# Reshaping an antibody against SecB

A helical glutamine of the archaeal preprotein translocase subunit SecB, our target, meets both chains of the starting antibody Fv. The site also includes a strand and a phenylalanine-bearing loop.

Target: MDDVKIMGRFTDHTVRRVECKRTVDEISDFRLSYNFNITKKEIENKVFNIEYTFTIEYKEDVGLVVVEGALSYKDTPKALKDLSKNWDENTVFQQRLFNLIFRNAVTMVMDLSRHLDLPAPIFFPEIRPDQLK

Starting antibody: VH: EVQLVESGGGLVQPGGSLRLSCAASGFSLDGLRLSWVRQAPGKGLEWVATINPDGSKIYYLDSVKGRFTISRDSSKNTLYLQMNSLRAEDTAVYYCAPGGFPNIFYWGQGTLVTVSS VL: DIQMTQSPSSLSASVGDRVTITCKASQNIIEGVAWYQQKPGKAPKTLIYLASELYTGVPSRFSGSGSGTDFTLTISSLQPEDFATYFCLQYKTNPWTFGQGTKVEIK

Folding the sequences together gives this model.
Amino acid sequence: MDDVKIMGRFTDHTVRRVECKRTVDEISDFRLSYNFNITKKEIENKVFNIEYTFTIEYKEDVGLVVVEGALSYKDTPKALKDLSKNWDENTVFQQRLFNLIFRNAVTMVMDLSRHLDLPAPIFFPEIRPDQLK
Amino acid sequence: EVQLVESGGGLVQPGGSLRLSCAASGFSLDGLRLSWVRQAPGKGLEWVATINPDGSKIYYLDSVKGRFTISRDSSKNTLYLQMNSLRAEDTAVYYCAPGGFPNIFYWGQGTLVTVSS
Amino acid sequence: DIQMTQSPSSLSASVGDRVTITCKASQNIIEGVAWYQQKPGKAPKTLIYLASELYTGVPSRFSGSGSGTDFTLTISSLQPEDFATYFCLQYKTNPWTFGQGTKVEIK
Repeated sequence: MDDVKIMGRFTDHTVRRVECKRTVDEISDFRLSYNFNITKKEIENKVFNIEYTFTIEYKEDVGLVVVEGALSYKDTPKALKDLSKNWDENTVFQQRLFNLIFRNAVTMVMDLSRHLDLPAPIFFPEIRPDQLK
Repeated sequence: EVQLVESGGGLVQPGGSLRLSCAASGFSLDGLRLSWVRQAPGKGLEWVATINPDGSKIYYLDSVKGRFTISRDSSKNTLYLQMNSLRAEDTAVYYCAPGGFPNIFYWGQGTLVTVSS
Repeated sequence: DIQMTQSPSSLSASVGDRVTITCKASQNIIEGVAWYQQKPGKAPKTLIYLASELYTGVPSRFSGSGSGTDFTLTISSLQPEDFATYFCLQYKTNPWTFGQGTKVEIK
């Protein structure tokens, strides 16, 4: 664990499905919930294959935006084995993965929500240091 | 408006118990990695506990294992820290620190726990 | 546990100065470092994550660098609102551990 270097590269990111849905005529109360879920992770031919679902929910039953995609990660066999066996301990890798997916998805999520007149989702990076006085 | 409000701190004798709460409004705690971080008066920051997004893994600081329990209640949008068998060294301000997309941490305002005879 | 050794423990500086704070990890943590600012009586605020990524809304005078074991937070031109205590955090390996802090004071 302590000696494993995870220094590989993400490749082949593909969005496979998007969904945007509005279920109410007027929006008055809602609560945003977001979820990033890994739906598949497999090692194949020195490549770590990852499938994911990124979901934004306007609760309760107001609306939904879903992005489903896939990507690959190439690294040494030792690094890939460590990622597979110790997924939850690899928080730096998880954050790199999340940043990649987020950066590729954010514009699409904003466009989809706007087209259905859903309120723009709030992404927590918007809090600036001086806004919490 | 996005807010995190910790509550449940106070003065307690050694060996006592407290339950801290962190209520979120304006956003959901569902699907987030959630942490408690503490800071003794005049000291640095110390990570206490983390629950991963699906609740399947929980991590504790060694000195609190078996005494503290982190949990969440999705229906109340609240993170909890049950603190049992409190010791003087547990005296600190306790911060709720949800970590998630894409940045790890918001921070609440903190709630003071004082363990004293 | 991974120890984060922060230096200096305190420094005095004037508005407009370039300030550099370092953290050294006892083991390789790749880029698993975040930096926080804390003012007296307030909760910490995130400045940097992944060693060098600027948190949204943080002024561009803040920057982070480093990989492996040696990490640096830089304030390119110190402003009056930057007088605070700064902490690094490693989050590569549980338990996550903080540096002891660096107090930046007005000269």

All structures and binding effects here come from prediction rather than experiment. H: and L: mark heavy- and light-chain residues, numbered sequentially along each chain; unprefixed residues belong to SecB. Each variant is built on and compared with the current lead, initially the starting antibody.

## H:N52Q/L:L50R

H:N52 grazes D88, while L:L50 rests against Q95 and R96. What do longer, polar replacements do? The variant is far inferior by the score. No reliable pose emerges, though arginine beside R96 could cause charge repulsion.

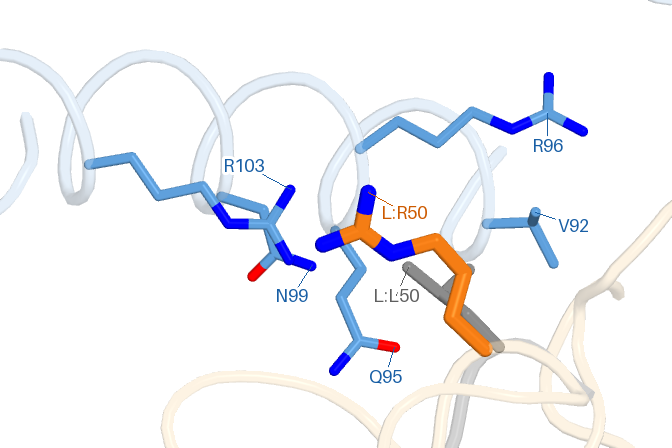
L:L50R is overlaid on the earlier pose near Q95, R96 and N99, with the old side chain gray, the new orange and target residues blue. Here and below, any dashes link polar atoms that lie close in one sampled model; the description keeps to bonds found in a majority of the models.

## H:F27L/H:L32E/L:E31D

H:F27 contacts F124, H:L32 has no steady partner, and L:E31 forms a salt bridge with R96. How do two smaller side chains and an added acid fare? They are inferior by the score. The pose is uncertain; leucine and aspartate may fall short of the old partners.

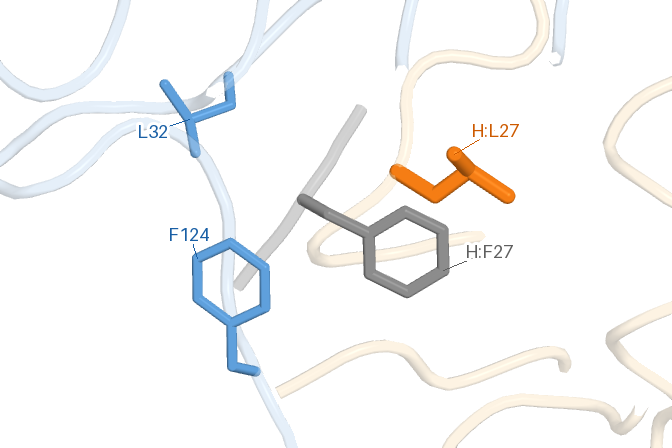
H:F27L is shown with L32 and F124.

## H:D30T/H:Y106R/L:Y49W

H:D30 pairs with K59, H:Y106 lies against F124 and I127, and framework residue L:Y49 meets Q95. What if all three change? The result is inferior by the score. Without a dependable pose, lost charge pairing and aromatic packing are only possible causes.

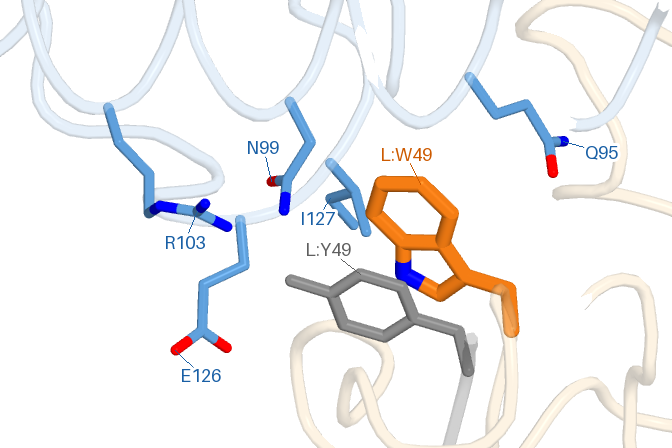
L:Y49W is shown with Q95, N99 and R103.

## H:D30W/H:L32Y/H:P102W

H:D30 pairs with K59, H:L32 lacks a partner, and H:P102 touches F98 while its backbone hydrogen-bonds to Q95. Do aromatics suit these positions? By the score, this variant is inferior. Its placement is unresolved, but three bulky rings might crowd the interface.

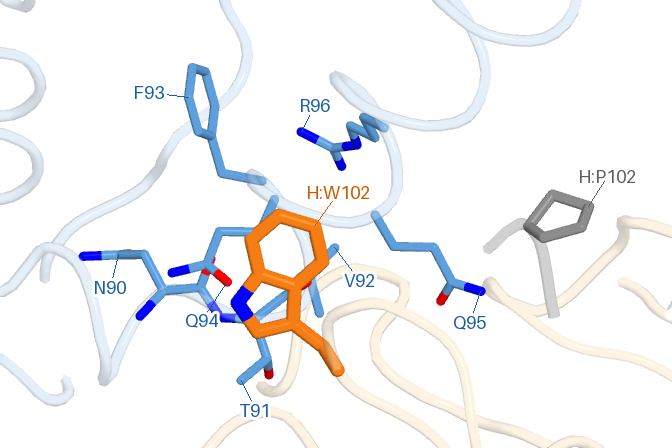
H:P102W is overlaid on the earlier pose near T91, Q94 and Q95.

## H:G26V/H:G100L

Neither glycine contacts SecB steadily. What happens when both gain hydrophobic side chains? The variant is superior by the score and becomes the current lead. In a shifted pose, H:V26 makes a backbone-to-backbone hydrogen bond with L32, and H:L100 in CDR-H3 meets F98. H:N103 also gains bonds to Q95 and N99. Pairing with the strand and covering an aromatic ring may both help.

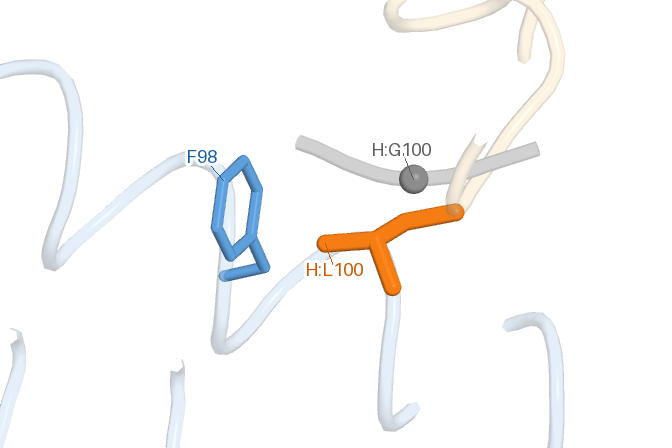
H:G100L is shown with F98.

## L:E31G/L:K92S

L:E31 pairs with R96, and the L:K92 backbone bonds to T91. What does removing both charges do? It proves inferior by the score. The pose moves, glycine has no steady contact, and serine only brushes V92. Losing these links to the helix may outweigh new heavy-chain packing against F124.

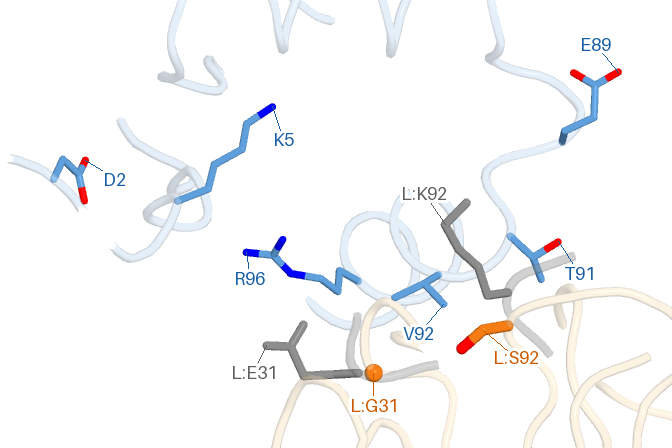
L:E31G/L:K92S is shown with T91, V92 and R96.

## H:G31N/H:P102F/L:T56L

H:G31 and L:T56 now lack steady partners, and H:P102 just reaches Q95. How do larger residues fare? They are superior by the score, and all three are carried forward. The antibody shifts, and L:L56 in CDR-L2 settles against F124 and I127, while H:N31 and H:F102 make only glancing contacts. Leucine plausibly suits that hydrophobic loop, though its contribution is not isolated.

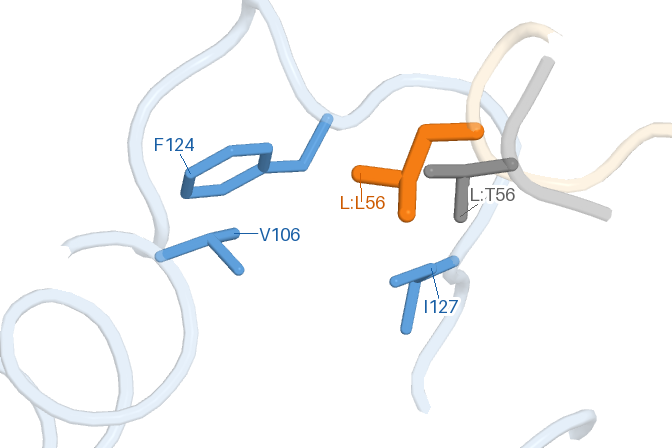
L:T56L is shown near F124 and I127, with the old antibody overlaid on the new pose.

## H:F27Y/H:F101Y/L:I30L

H:F27 touches L32, and L:I30 touches V92. H:F101 meets the target's F98 and F102, and bonds to Q95 through its backbone. Do two hydroxyls and a rebranched side chain matter? The score is essentially unchanged, so the current lead stays. H:Y27 adds contacts including Y34 and F124, H:Y101 meets F36 and F98 without the Q95 bond, and L:L30 keeps V92. The broader contact brings no evident benefit.

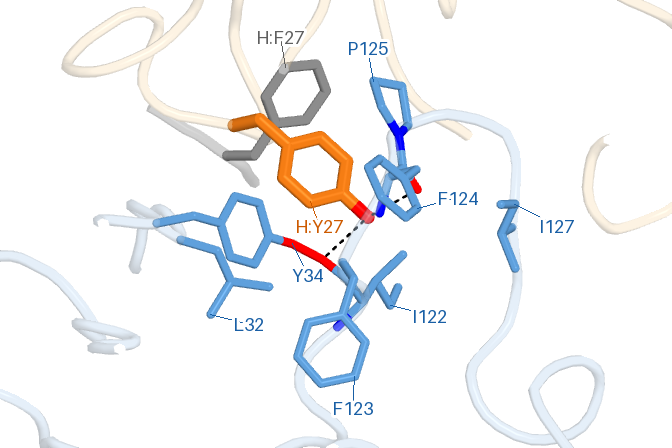
H:F27Y is shown with L32, Y34, I122, F124 and P125.

## H:N31S/H:F101Y/H:Y106P

H:N31 skims S33 through N35, and H:F101 engages Q95, F98 and F102. H:Y106 lies against I122 and P125, bonding to the I122 backbone. What follows from replacing them? The variant is far inferior by the score. In a changed pose, H:S31 bonds to the Y34 backbone and H:Y101 keeps F98, but H:P106 loses contact. Proline may both remove useful packing and distort CDR-H3.

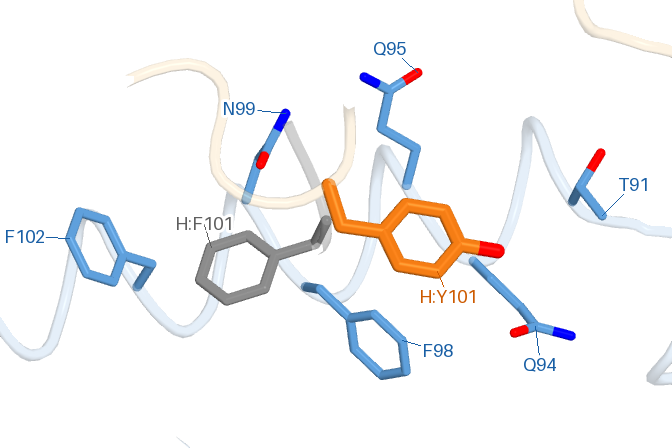
H:F101Y is shown with Q95, F98 and F102.

## L:Y49F/L:Y55H/L:Y91F

L:Y49 hydrogen-bonds to N99 and R103, L:Y55 grazes R103 and the loop around P125, and L:Y91 bonds to Q95. What if all three tyrosines go? This set is superior by the score and joins the current lead. L:F49 retains only faint contacts, L:H55 meets F124, and L:F91 lies along T91, V92 and Q95, with a backbone bond to T91. Closer packing on helix and loop may outweigh the lost hydrogen bonds.

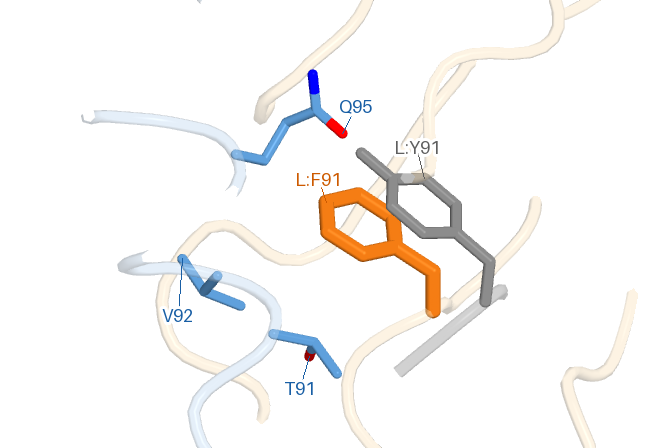
L:Y91F is shown with T91, V92 and Q95.

## H:K57A/H:F101Y/L:I30R

H:K57 pairs with D88, H:F101 contacts F36, Q94 and F98, and L:I30 covers V92. How does relocating a positive charge and adding a hydroxyl play out? The outcome is inferior by the score. Alanine loses the salt bridge, tyrosine loses Q94, and arginine trades V92 for a bond to the V4 backbone. Any of these losses could contribute.

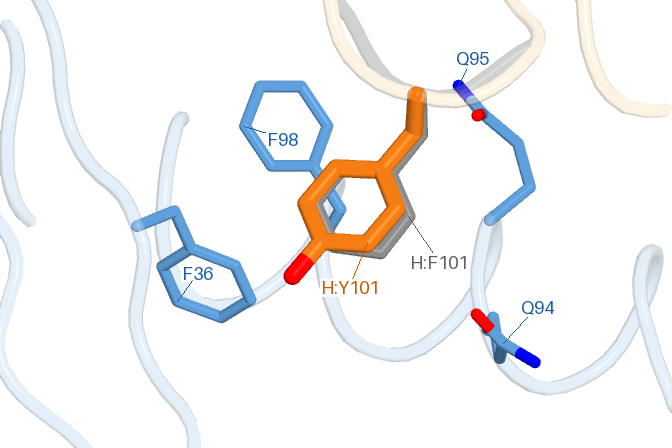
H:F101Y is shown with F36, Q94 and F98.

## H:N31L/H:Y106H/L:G32Y

H:N31 now bonds to the Y34 backbone and touches N35, H:Y106 rests on P125, and L:G32 brushes V92. How do the replacements compare? By the score they are far inferior. No trustworthy pose results, but leucine's side chain cannot hydrogen-bond, and tyrosine may not fit glycine's space.

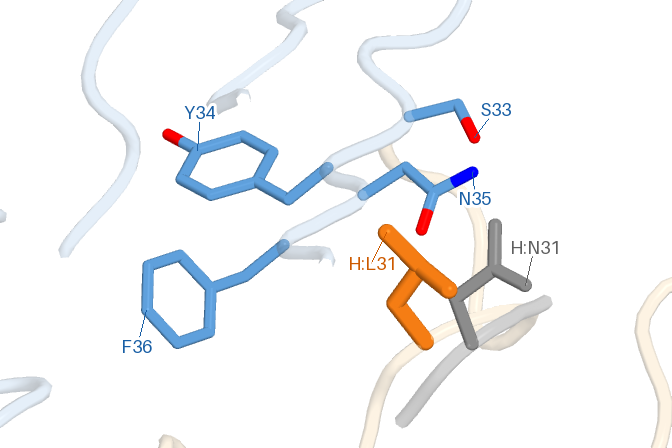
H:N31L is overlaid on the earlier pose near S33, Y34 and N35.

## H:F102H/L:E31G/L:G32R

H:F102 contacts T91 and Q94, with a backbone bond to Q95; L:E31 and L:G32 skim V92. Does a more positive surface suit this helix? The variant is far inferior by the score. Its contacts cannot be assigned reliably; removing an acid and adding bulky arginine might be unfavorable near R96.

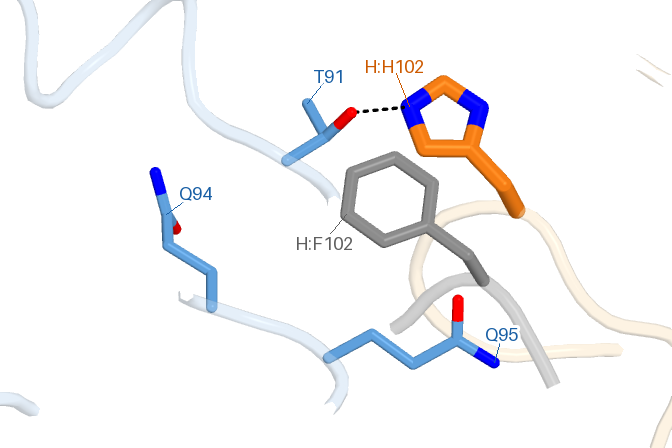
H:F102H is shown with T91, Q94 and Q95.

## L:I30Y/L:F49Y

L:I30 sits against V92, while L:F49 lightly touches Q95 and N99. What does tyrosine bring to each? The score stays about level, and neither mutation is kept. L:Y49 regains N99 packing and the R103 bond, whereas L:Y30 only grazes V4, K5 and V92. Gain and loss may cancel.

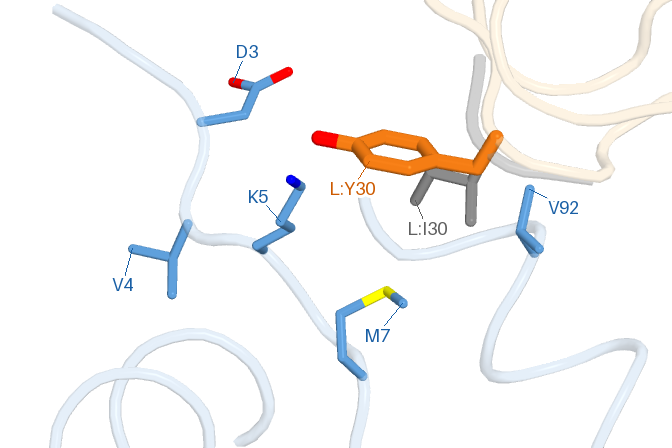
L:I30Y is shown with V4, K5 and V92.

## H:L100Y/L:E31M

H:L100 spans F98 and F124, and L:E31 hardly reaches V92. What do a ring and an uncharged chain do here? The pair is inferior by the score. H:Y100 keeps F124 but exchanges F98 for Y34, and L:M31 lies against R96. Leaving F98 may be costly, as may the lost contacts of L:I30 with V92 and L:E53 with N99.

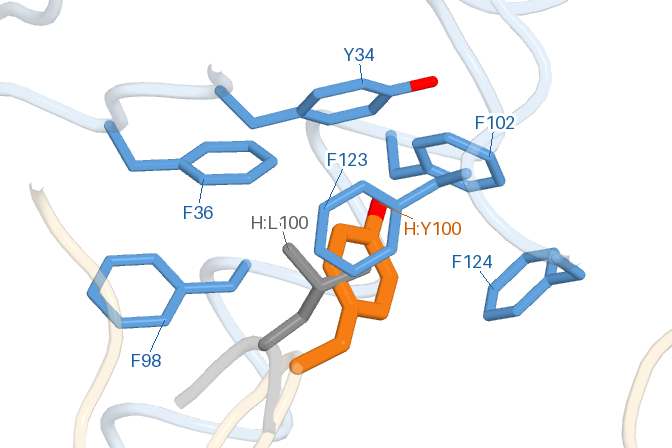
H:L100Y is shown with Y34, F98 and F124.

## H:L100M/H:F102H/L:L50G

H:L100 touches F98 and F124; H:F102 engages T91, Q94 and Q95; L:L50 covers Q95, R96 and N99. What comes of changing all three? The score is comparable, leaving the current lead in place. Methionine meets Y34 and F98, histidine adds a hydrogen bond to Q94, and glycine loses contact. The new interactions may offset the lost packing.

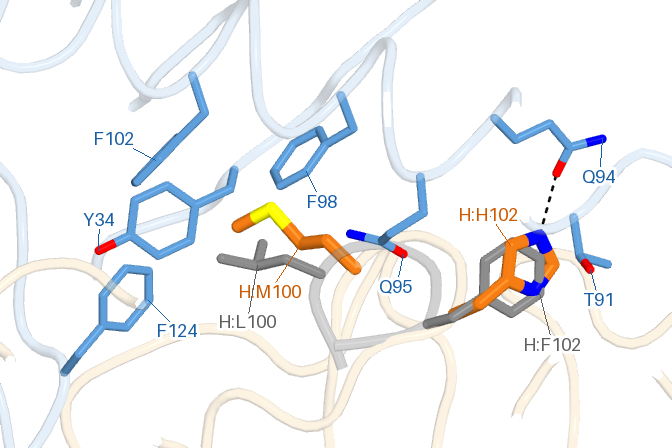
H:L100M/H:F102H is shown with Y34, Q94 and F98.

## H:S28R/H:N31Q/L:L54S

H:S28 and H:N31 bond to the strand backbone at L32 and Y34, while L:L54 grazes R103. How do two longer side chains and a shorter one fare? They are far inferior by the score. The pose shifts, and both strand bonds disappear, along with H:D30's salt bridge. H:R28 brushes S33, H:Q31 keeps N35, and the L:S54 backbone bonds to R103. Longer residues may push CDR-H1 off the strand.

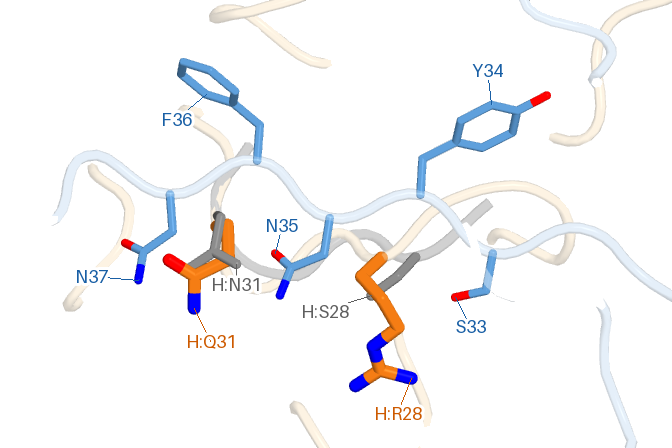
H:S28R/H:N31Q is shown near S33, Y34 and N35, with the old antibody overlaid on the new pose.

## The resulting antibody

The best design carries H:G26V/H:G31N/H:G100L/H:P102F and L:Y49F/L:Y55H/L:T56L/L:Y91F. It is far superior to the start by the score, with a confidently predicted interface.

Final sequence: VH: EVQLVESGGGLVQPGGSLRLSCAASVFSLDNLRLSWVRQAPGKGLEWVATINPDGSKIYYLDSVKGRFTISRDSSKNTLYLQMNSLRAEDTAVYYCAPGLFFNIFYWGQGTLVTVSS VL: DIQMTQSPSSLSASVGDRVTITCKASQNIIEGVAWYQQKPGKAPKTLIFLASELHLGVPSRFSGSGSGTDFTLTISSLQPEDFATYFCLQFKTNPWTFGQGTKVEIK

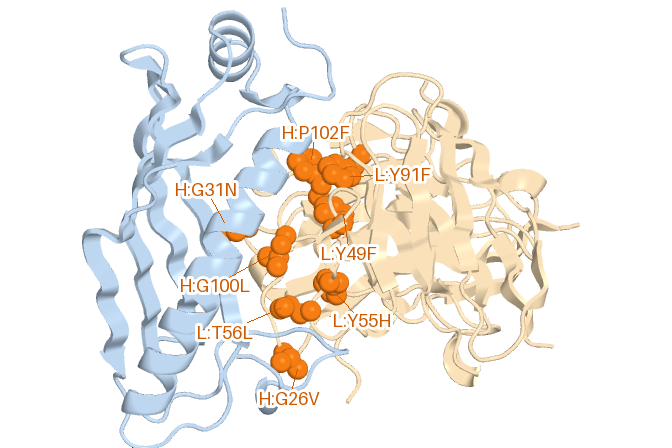
The final complex shows SecB in pale blue and the antibody in pale orange, with mutated side chains as orange spheres.

## What SecB asks of a binder

Because mutations always come in groups, individual preferences are inferences. The predictions favor hydrophobic coverage: aliphatic H:L100 between F98 and F124, L:L56 against F124 and I127, and aromatic H:F101, H:F102 and L:F91 along the Q95 helix. The rings of L:H55, H:F105 and H:Y106 cover F124 and P125.

Along the strand, they favor backbone pairing through H:V26 and H:S28, with a compact amide at H:N31. Complementary charges complete the modelled interface: H:D30 with K59, H:K57 with D88, and L:E53 with R103.

The predictions disfavor bulk at L:G32 and added positive charge near R96. Every variant replacing H:D30, H:N31, H:Y106 or L:E31 is inferior by the score, so these are best retained.